Q: The target is shikimate kinase from Buchnera aphidicola subsp. Baizongia pistaciae: MTEKRNIFLIGPMGAGKSTIGRHLAQQLSMEFYDSDQEIEKRTGVDVSWIFDIEGELGFRKREQKIISEIIDKRGIVLSTGGGSILSREIRNKLSSRGVVIYLETSVEKQLVRTKKNKQRPLLQVDNTSIQTVLEELAFHRNPLYQSIADITIRMNDRSIKAIVFYIIRLLNNF

The starting minibinder is: MNKLLALLAARGPFGFSLSDLFYLGRKVAKTGTPEDAALFKKVFERNVKARFEAYARGENPDDDQ

Structure prediction before any mutation:
């Protein structure tokens, strides 16, 4: 009996983790999970309470618990939140429990995607300020993504289908 | 004005994951200005509301198309 391995998608927001992950899971007949969505689903309206009372530490505790529960499953695709890899324990678990796929996305592409939001902003902000924050996030996080990645996919203009099939080819050789 | 708050206000309700919002919220709290924290909380609440409304419509707010 062949046991399916877990597949973990990591990378910054705007990398396409959820979209790629769902299509990949569909093609491989695996369940798909998104850690942020699992936290929201289990917490419900309490997300605001966590923010007000416990802050990031309370969120990270719940995130770590939920990710730990999900990765104990077999044959799943998990999309992780971009900040989850700041936890060494989470990095170790992901690296030891499955194939880690890093969806590498440039700050430029993240910035283009933010321009497509249709909601009115509360304040007017130039792209330089947004770029600076995205670059700060990348500076601190990209080395952590790289440190545990088994496979790195540079996100480009190719279709979701093409990227998914490319990933499957790489997984077959892994 | 704190650049982190300006960024978050500019993006509106989508754009950052919960994981990112909590990280940024901690950094904003370190600025020490109550006005910055109040603005960030507004952005946080808009993001949470928009995510909940997307789920109610049968959409996935993390489809980052």
């Amino acid at each position: 009996m062949t046991e399916k391995r877990n597949i973990f998608l990591i990378g910054p927001m705007g990398a396409g983790k959820s979209t790629i992950g769902r299509h990949l899971a569909q093609q491989l007949s695996m369940e798909f999970y998104d850690s942020d969505q699992e936290i929201e689903k289990r917490t419900g309206v309490d997300v605001s309470w966590i923010f007000d009372i416990e802050g990031e530490l309370g969120f990270r505790k719940r995130e770590q618990k939920i990710i730990s529960e999900i990765i104990d499953k077999r044959g799943i695709v998990l999309s992780t939140g971009g900040g989850s890899i700041l936890s060494r324990e989470i990095r170790n678990k992901l690296s030891s429990r499955g194939v880690v796929i890093y969806l590498e996305t440039s700050v430029e592409k993240q910035l283009v995607r933010t321009k497509k939001n249709k909601q009115r902003p509360l304040l007017q902000v130039d792209n330089t300020s947004i770029q600076t924050v995205l670059e700060e996030l990348a500076f601190h996080r990209n080395p952590l993504y790289q440190s545990i990645a088994d496979i790195t996919i540079r996100m480009n203009d190719r279709s979701i289908k093409a990227i998914v099939f490319y990933i499957i080819r790489l997984l077959n050789n892994f | 004005m704190n650049k982190l708050l300006a960024l978050l206000a500019a993006r509106g309700p989508f754009g950052f994951s919960l994981s990112d919002l909590f990280y940024l919220g901690r950094k904003v709290a370190k600025t020490g200005t109550p006005e910055d924290a109040a603005l960030f909380k507004k952005v946080f609440e808009r993001n949470v509301k928009a995510r909940f409304e997307a789920y109610a419509r049968g959409e996935n707010p993390d489809d980052d198309q």

A: All structures and outcomes here are computed rather than measured, with each swap's effect inferred from the predicted interface.

Q: If Phe16Thr+Arg46Ala were made in the binder, would you call the result stronger or weaker?

A: Far weaker, by prediction. The binder's loop residue Phe16 rests against target Met13, while its Arg46, in helix 3, only grazes target Leu122. The candidate has no reliable pose. Small, polar threonine may cover methionine poorly, but the two swaps aren't separated.

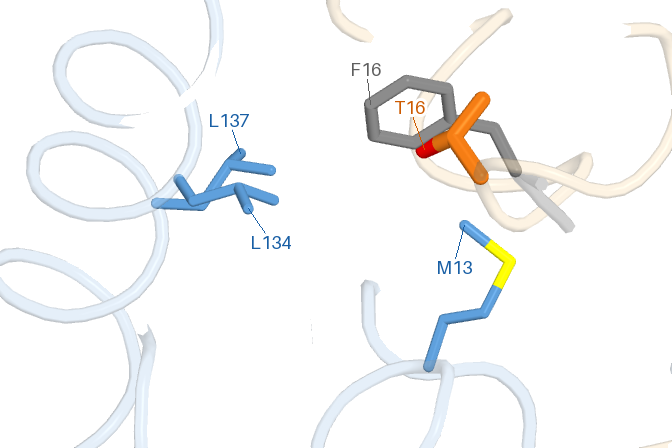
Phe16Thr overlaid on the earlier pose, with the old side chain gray, the new one orange, and target Met13, Leu134 and Leu137 blue. Each close-up shows one of several predicted models, with close polar atoms joined by dashes; the text follows the consensus of the predictions, so the two can differ.

Q: Quick check on Arg11Leu+Asp20Ser: gain, loss, or wash?

A: A large predicted loss. Binder Arg11, in helix 1, just brushes target Asn117, whereas Asp20, in helix 2, forms a salt bridge with target Arg141. Serine cannot supply that charge, which may be why the candidate can't be placed with confidence, though Leu11 could contribute.

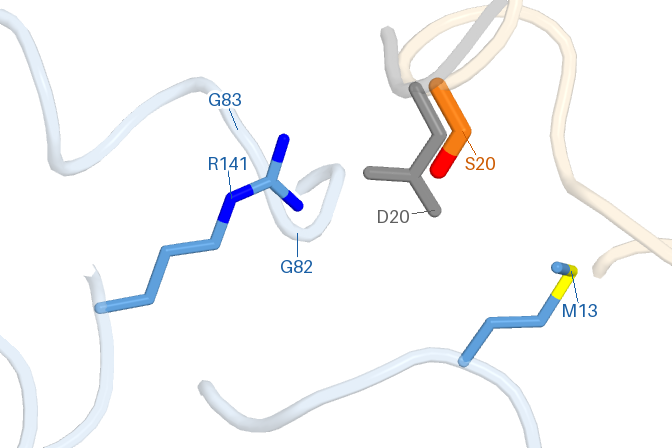
Asp20Ser overlaid on the earlier pose, near target Met13, Gly82, Gly83 and Arg141.

Q: How would Leu7Trp change the interaction with the target?

A: It likely wouldn't change it, in the model. Leu7, in binder helix 1, hardly reaches target Val125, while tryptophan lies against both Val125 and Ile130. Binder Tyr23 loses its packing with target Glu56, perhaps offsetting that. The start remains the running best.

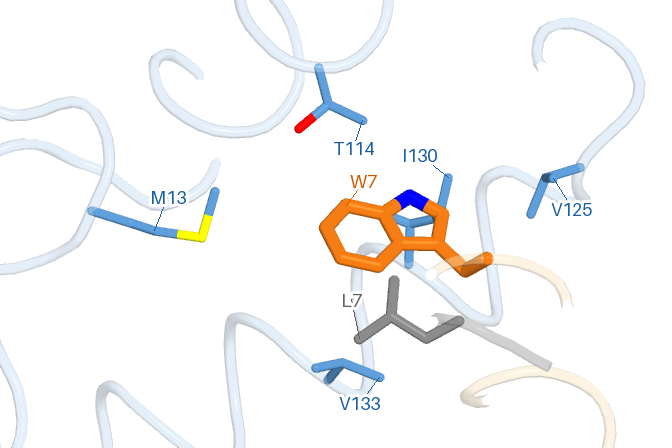
Leu7Trp among target Val125, Ile130 and Val133.

Q: Any binding penalty from Glu45Asp?

A: None; it's a predicted bonus, and the new running best. Glu45, in binder helix 3, holds a negative charge close to target Asp52. The shorter aspartate hydrogen-bonds to target Ser48 instead, plausibly easing the repulsion. Binder Lys41 and Arg11 also gain hydrogen bonds, to target Ser48 and Thr114 respectively, although binder Ser17 loses its bond to target Asp36.

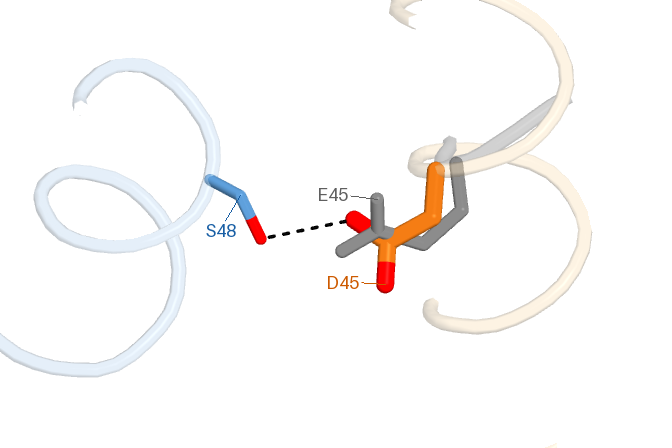
Glu45Asp beside target Ser48.

Q: With Asp45 in place, would Ala9Met+Phe22Asn make a stronger or weaker binder?

A: Much weaker, the model says, with no dependable pose. Binder Ala9 touches target Leu122 and Leu123. Phe22, in binder helix 2, sits in a largely hydrophobic patch including target Val47, Ile50, Phe51 and Phe59. Polar asparagine probably fills that patch poorly, though Met9 may share the blame.

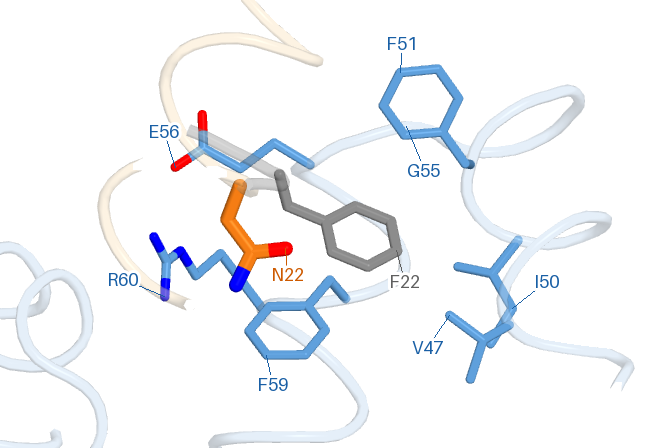
Phe22Asn overlaid on the earlier pose, near target Val47, Ile50, Phe51 and Phe59.

Q: Is Leu18Ala a gain, a loss, or a wash?

A: A large computed loss. Leu18, in binder helix 2, nestles against target Asp36, Glu40, Val47 and Phe59, and its backbone hydrogen-bonds to that aspartate. With alanine the pose becomes uncertain. Alanine could still make the backbone bond, so the missing side-chain bulk is the likely cause.

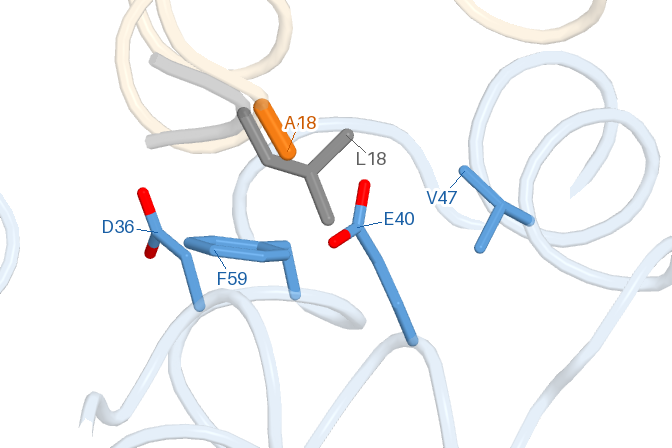
Leu18Ala overlaid on the earlier pose, near target Asp36, Glu40, Val47 and Phe59.

Q: What would Asp63Gln do to the interaction?

A: It is predicted to weaken it sharply. Asp63, in the binder's tail, hydrogen-bonds to target Thr19 and pairs with target Arg22. No convincing pose emerges with glutamine, which can hydrogen-bond but is neutral, suggesting that the charge matters.

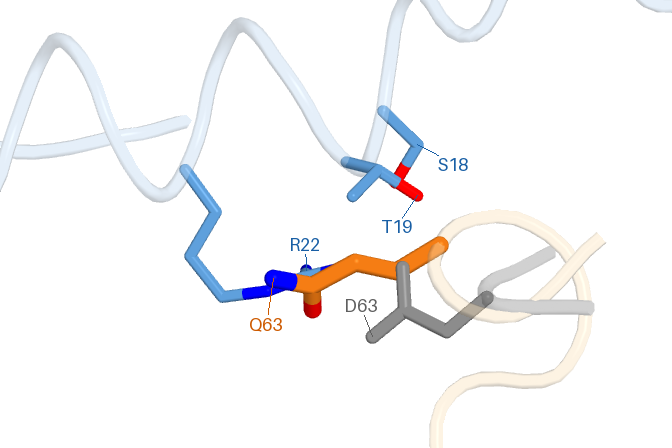
Asp63Gln overlaid on the earlier pose, near target Ser18, Thr19 and Arg22.

Q: Any penalty from Arg11Lys+Phe52Gly?

A: None predicted, and no bonus either, so neither is kept. Binder Arg11 hydrogen-bonds to target Thr114 and Asn117, and Phe52, in helix 3, lies against target Glu40 and Gly44. Neither replacement holds a steady contact. The contacts don't readily explain why this costs so little.

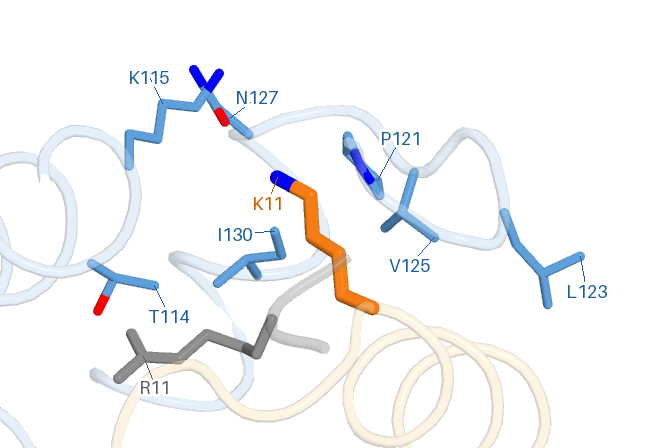
Arg11Lys with target Thr114, Lys115 and Pro121.

Q: Would Ala9Ile give a stronger or weaker binder?

A: Stronger, by prediction, and it joins the running best. In binder helix 1, alanine touches target Leu122 and Leu123, while isoleucine settles against target Pro121. The larger hydrophobic group may seat the helix better, since binder Lys3 and Arg11 gain packing with target Val133 and Met13 respectively, although some packing is lost elsewhere.

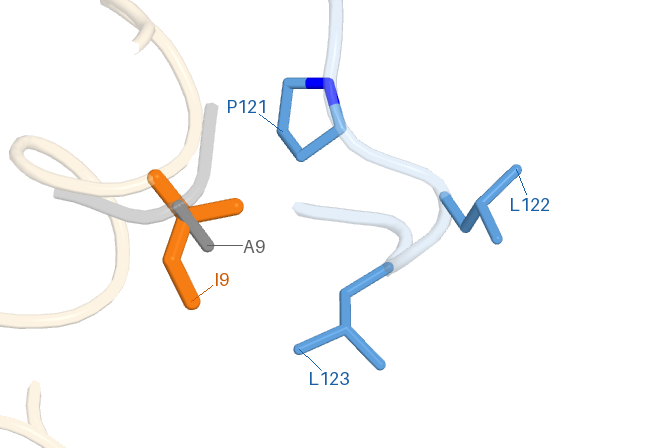
Ala9Ile beside target Pro121, Leu122 and Leu123.

Q: Quick check on Leu4Tyr+Phe16Ile: gain, loss, or wash?

A: A predicted gain, and both swaps carry forward. Tyr4, in binder helix 1, keeps leucine's contact with target Val133 and adds packing and a hydrogen bond to target Glu136. Binder Ile16 meets target Met13, as phenylalanine does. Helix 1 also gains contacts with target Ser129, Met13 and Ile130. Tyrosine's ring and hydroxyl seem suited to this mixed surface, but neither swap can be credited alone.

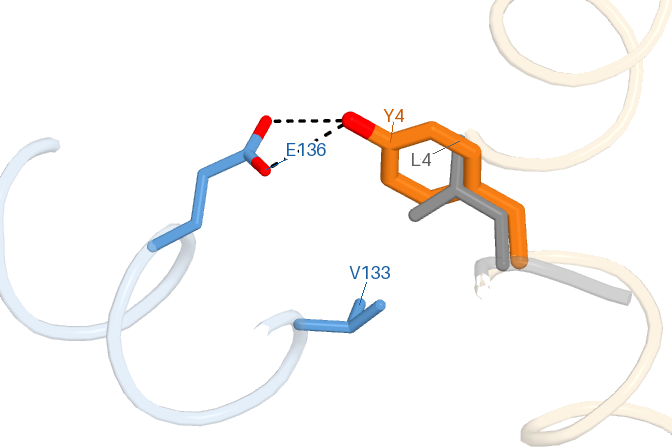
Leu4Tyr beside target Val133 and Glu136.

Q: How would Arg11Lys+Phe44Trp change the interaction?

A: It would weaken it greatly in the model, leaving the pose unresolved. Binder Arg11 contacts target Met13, Thr114 and Asn117, and Phe44, in helix 3, presses against target Val47 and Phe51. Lys11 is tolerated in an earlier candidate, so an oversized tryptophan is the likelier culprit, though the surrounding sequence now differs.

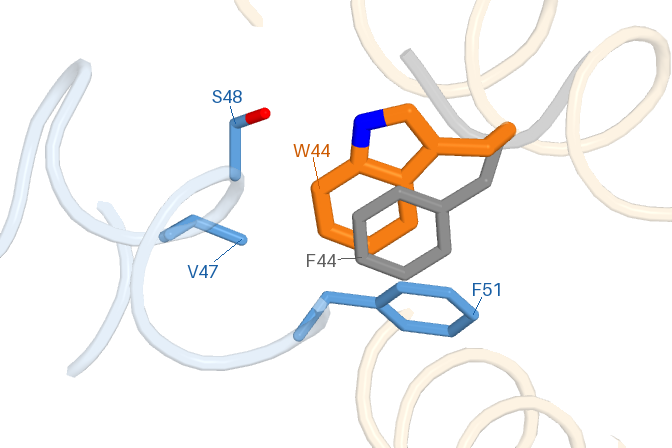
Phe44Trp overlaid on the earlier pose, near target Val47, Ser48 and Phe51.

Q: Any binding penalty from Asp20Ala+Asp63Ser?

A: Yes, a heavy predicted one, with no trustworthy pose. Binder Asp20 fits against target Met13 and Gly82, bonds to the Gly83 backbone and pairs with Arg141. Alanine's side chain offers neither polar interaction. Binder Asp63 here sits near the like-charged target Asp34, yet replacing it alone is costly in an earlier candidate, so either swap could be responsible.

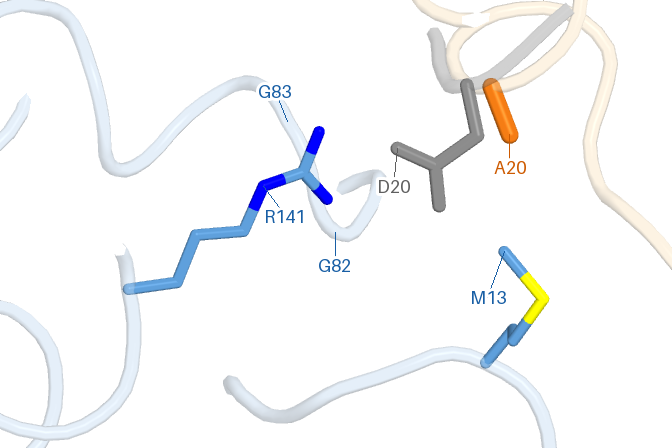
Asp20Ala overlaid on the earlier pose, near target Met13, Gly82, Gly83 and Arg141.

Q: If Ser19Arg+Asp45Ala were made, stronger or weaker?

A: Far weaker, as modelled, and the binder's placement is unclear. Ser19, in binder helix 2, hydrogen-bonds to target Asp36, Arg60, Glu63 and the backbone of Gly83 and Ser84. Arginine probably can't fit that niche, and would bring positive charge near Arg60. Binder Ala45 also lacks a group to bond with target Ser48, so both may hurt.

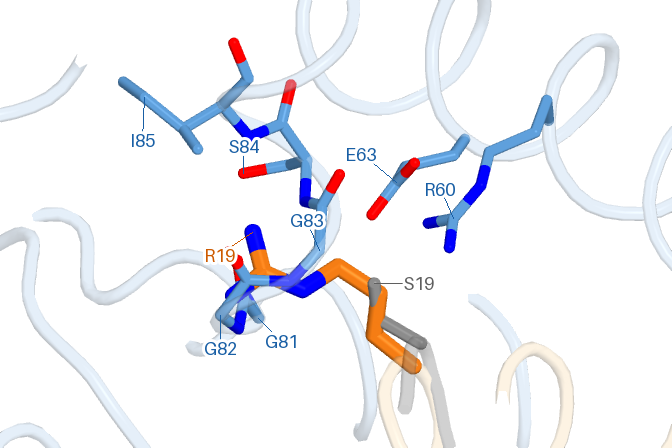
Ser19Arg overlaid on the earlier pose, near target Arg60, Glu63, Gly83 and Ser84.

Q: And Lys3Val: gain, loss, or wash?

A: A large predicted loss. Lys3, in binder helix 1, lies along target Ser129 and Val133 and forms a salt bridge with Glu136. Valine is short, uncharged and less suited to helices, any of which might explain the lack of a reliable pose.

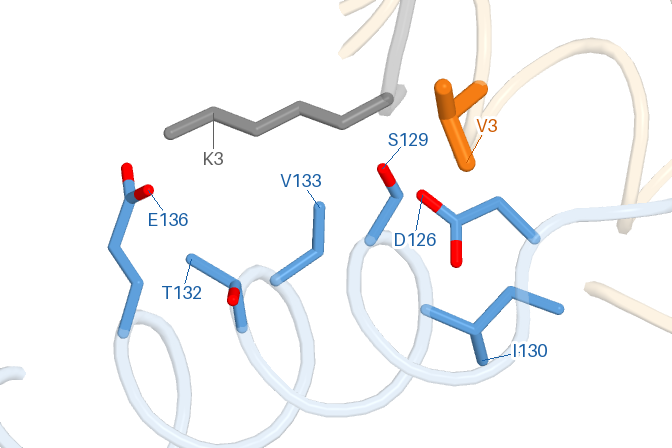
Lys3Val overlaid on the earlier pose, near target Ser129, Val133 and Glu136.

Q: How would Tyr4Phe+Arg11Ile affect the interaction?

A: It is expected to weaken it. Binder Phe4 still touches target Val133, and binder Ile11 still touches target Met13 and Thr114. But the hydrogen bonds to target Glu136, Thr114 and Asn117 disappear, as does binder Lys27's salt bridge to Glu136. Hydrophobic contact alone seems a poorer match for this pair of positions.

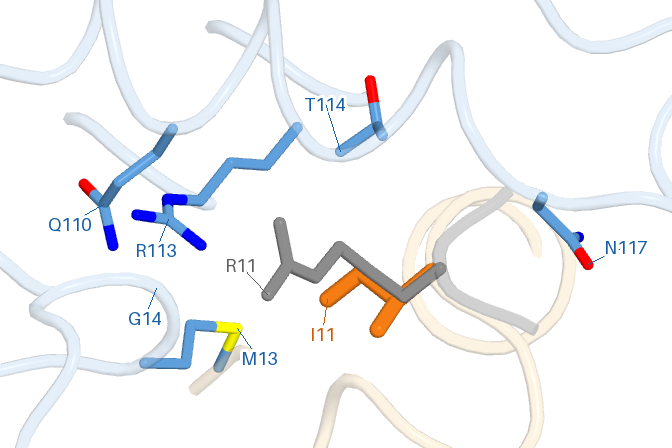
Arg11Ile among target Met13, Thr114 and Asn117.

Q: Any penalty from Ala10His+Phe22Lys?

A: Yes, a severe predicted penalty, and the pose changes. Binder Ala10 touches target Ile130, whereas histidine finds no steady partner. Binder Lys22 lies against target Val45 and Trp49, away from phenylalanine's hydrophobic patch. The cost of burying a charge could drive that shift, though histidine's bulk may contribute.

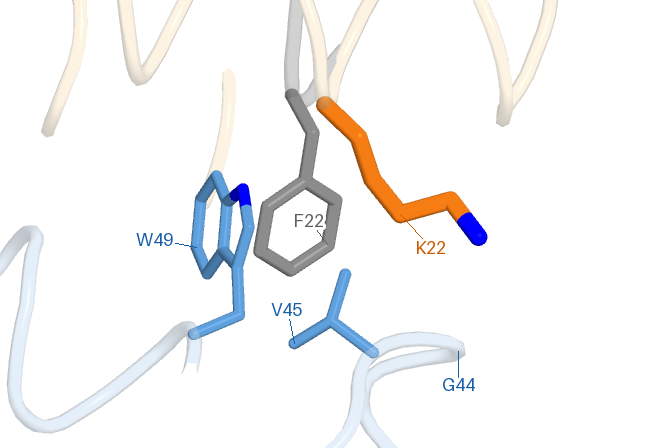
Phe22Lys with the old binder overlaid on the new pose, near target Gly44, Val45 and Trp49.

Q: Would Ala6Leu+Ile16Leu make the binder stronger or weaker?

A: Much weaker, by prediction, with no settled pose. Ala6, in binder helix 1, skims target Val125 and Ile130, and binder Ile16 rests on target Met13. Leucine might crowd the first site or fit the second badly, but the contacts don't explain so large a drop.

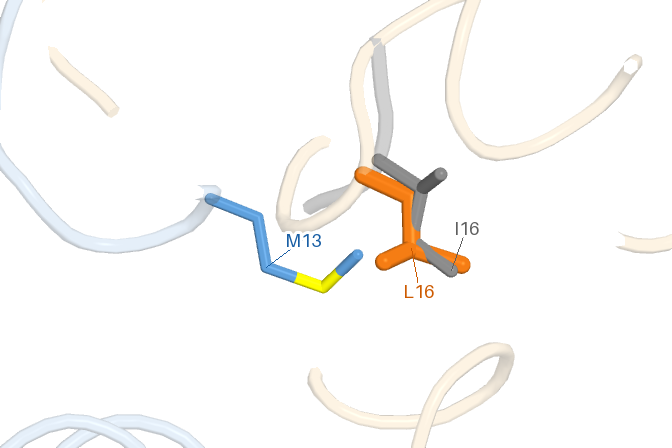
Ile16Leu overlaid on the earlier pose, beside target Met13.

Q: Quick check on Arg26Ala+Asp62Asn: gain, loss, or wash?

A: A computed gain, and both enter the running best. Ala26, in binder helix 2, gives up arginine's salt bridge with target Glu56. In the binder's tail, Asp62 hydrogen-bonds to target Thr19, while Asn62 touches and hydrogen-bonds to target Asp34. A neutral amide plausibly suits that acidic neighbor better, though the swaps aren't tested separately.

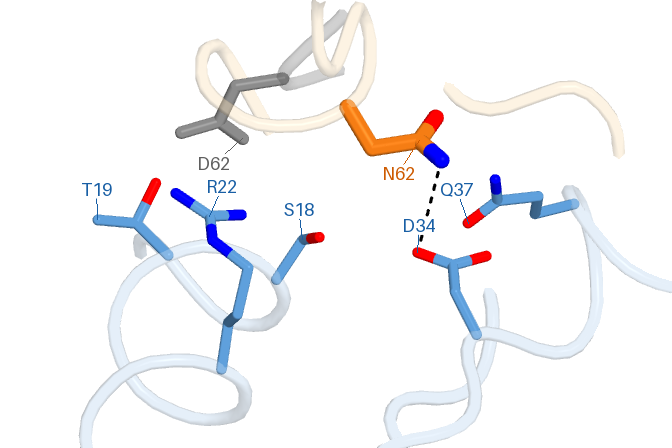
Asp62Asn among target Thr19, Arg22, Asp34 and Gln37.

Q: How would Phe52Trp change the interaction?

A: It likely wouldn't, according to the prediction, so Phe52 stays. Binder Phe52 touches target Glu40 and Gly44, while tryptophan keeps only Gly44. Along with the earlier glycine candidate, this suggests a tolerant position.

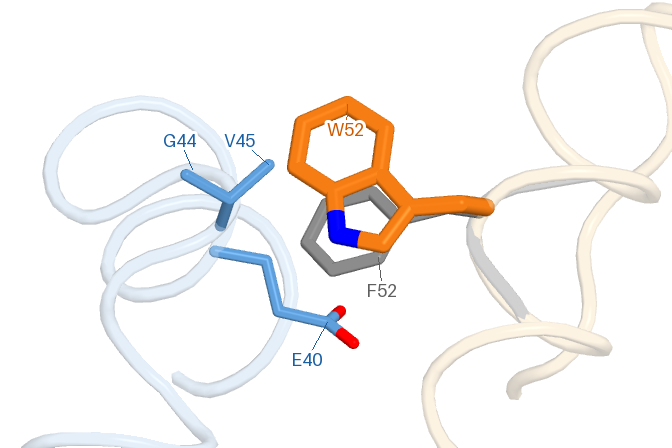
Phe52Trp beside target Glu40, Gly44 and Val45.

Q: Which design comes out best overall?

A: The one carrying Leu4Tyr+Ala9Ile+Phe16Ile+Arg26Ala+Glu45Asp+Asp62Asn. It has a confidently modelled interface and is predicted to bind far better than the start: MNKYLALLIARGPFGISLSDLFYLGAKVAKTGTPEDAALFKKVFDRNVKARFEAYARGENPNDDQ

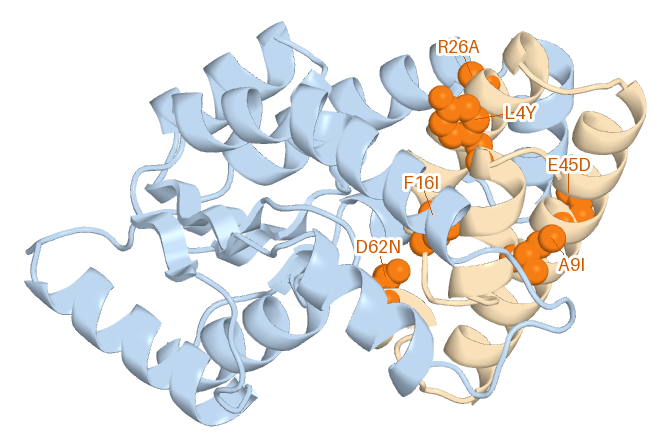
The final complex, with the target pale blue, the binder pale orange and side chains that differ from the start as orange spheres.

Q: What does this target want from a binder?

A: The predictions favor a helix 2 with hydrophobic Leu18 and Phe22 against target Phe59 and its neighbors, small, polar Ser19 beside target Arg60, and acidic Asp20 facing target Arg141. In binder helix 3, they favor Phe44 against target Val47 and Phe51, and the short Asp45 bonding to target Ser48.

In binder helix 1, they favor Lys3 and Tyr4 reaching target Glu136, and hydrophobic Ile9 against the target's Pro121 loop. In the tail, they favor neutral Asn62 by target Asp34 and charged Asp63 by target Arg22. Single swaps support the choices at binder positions 3, 9, 18, 45 and 63; the others rest on paired swaps.

They argue against trimming binder Leu18, removing the charges at 3, 20 or 63, making 22 polar, or enlarging 19 or 44. Extra bulk at 7 or 52 brings no predicted benefit.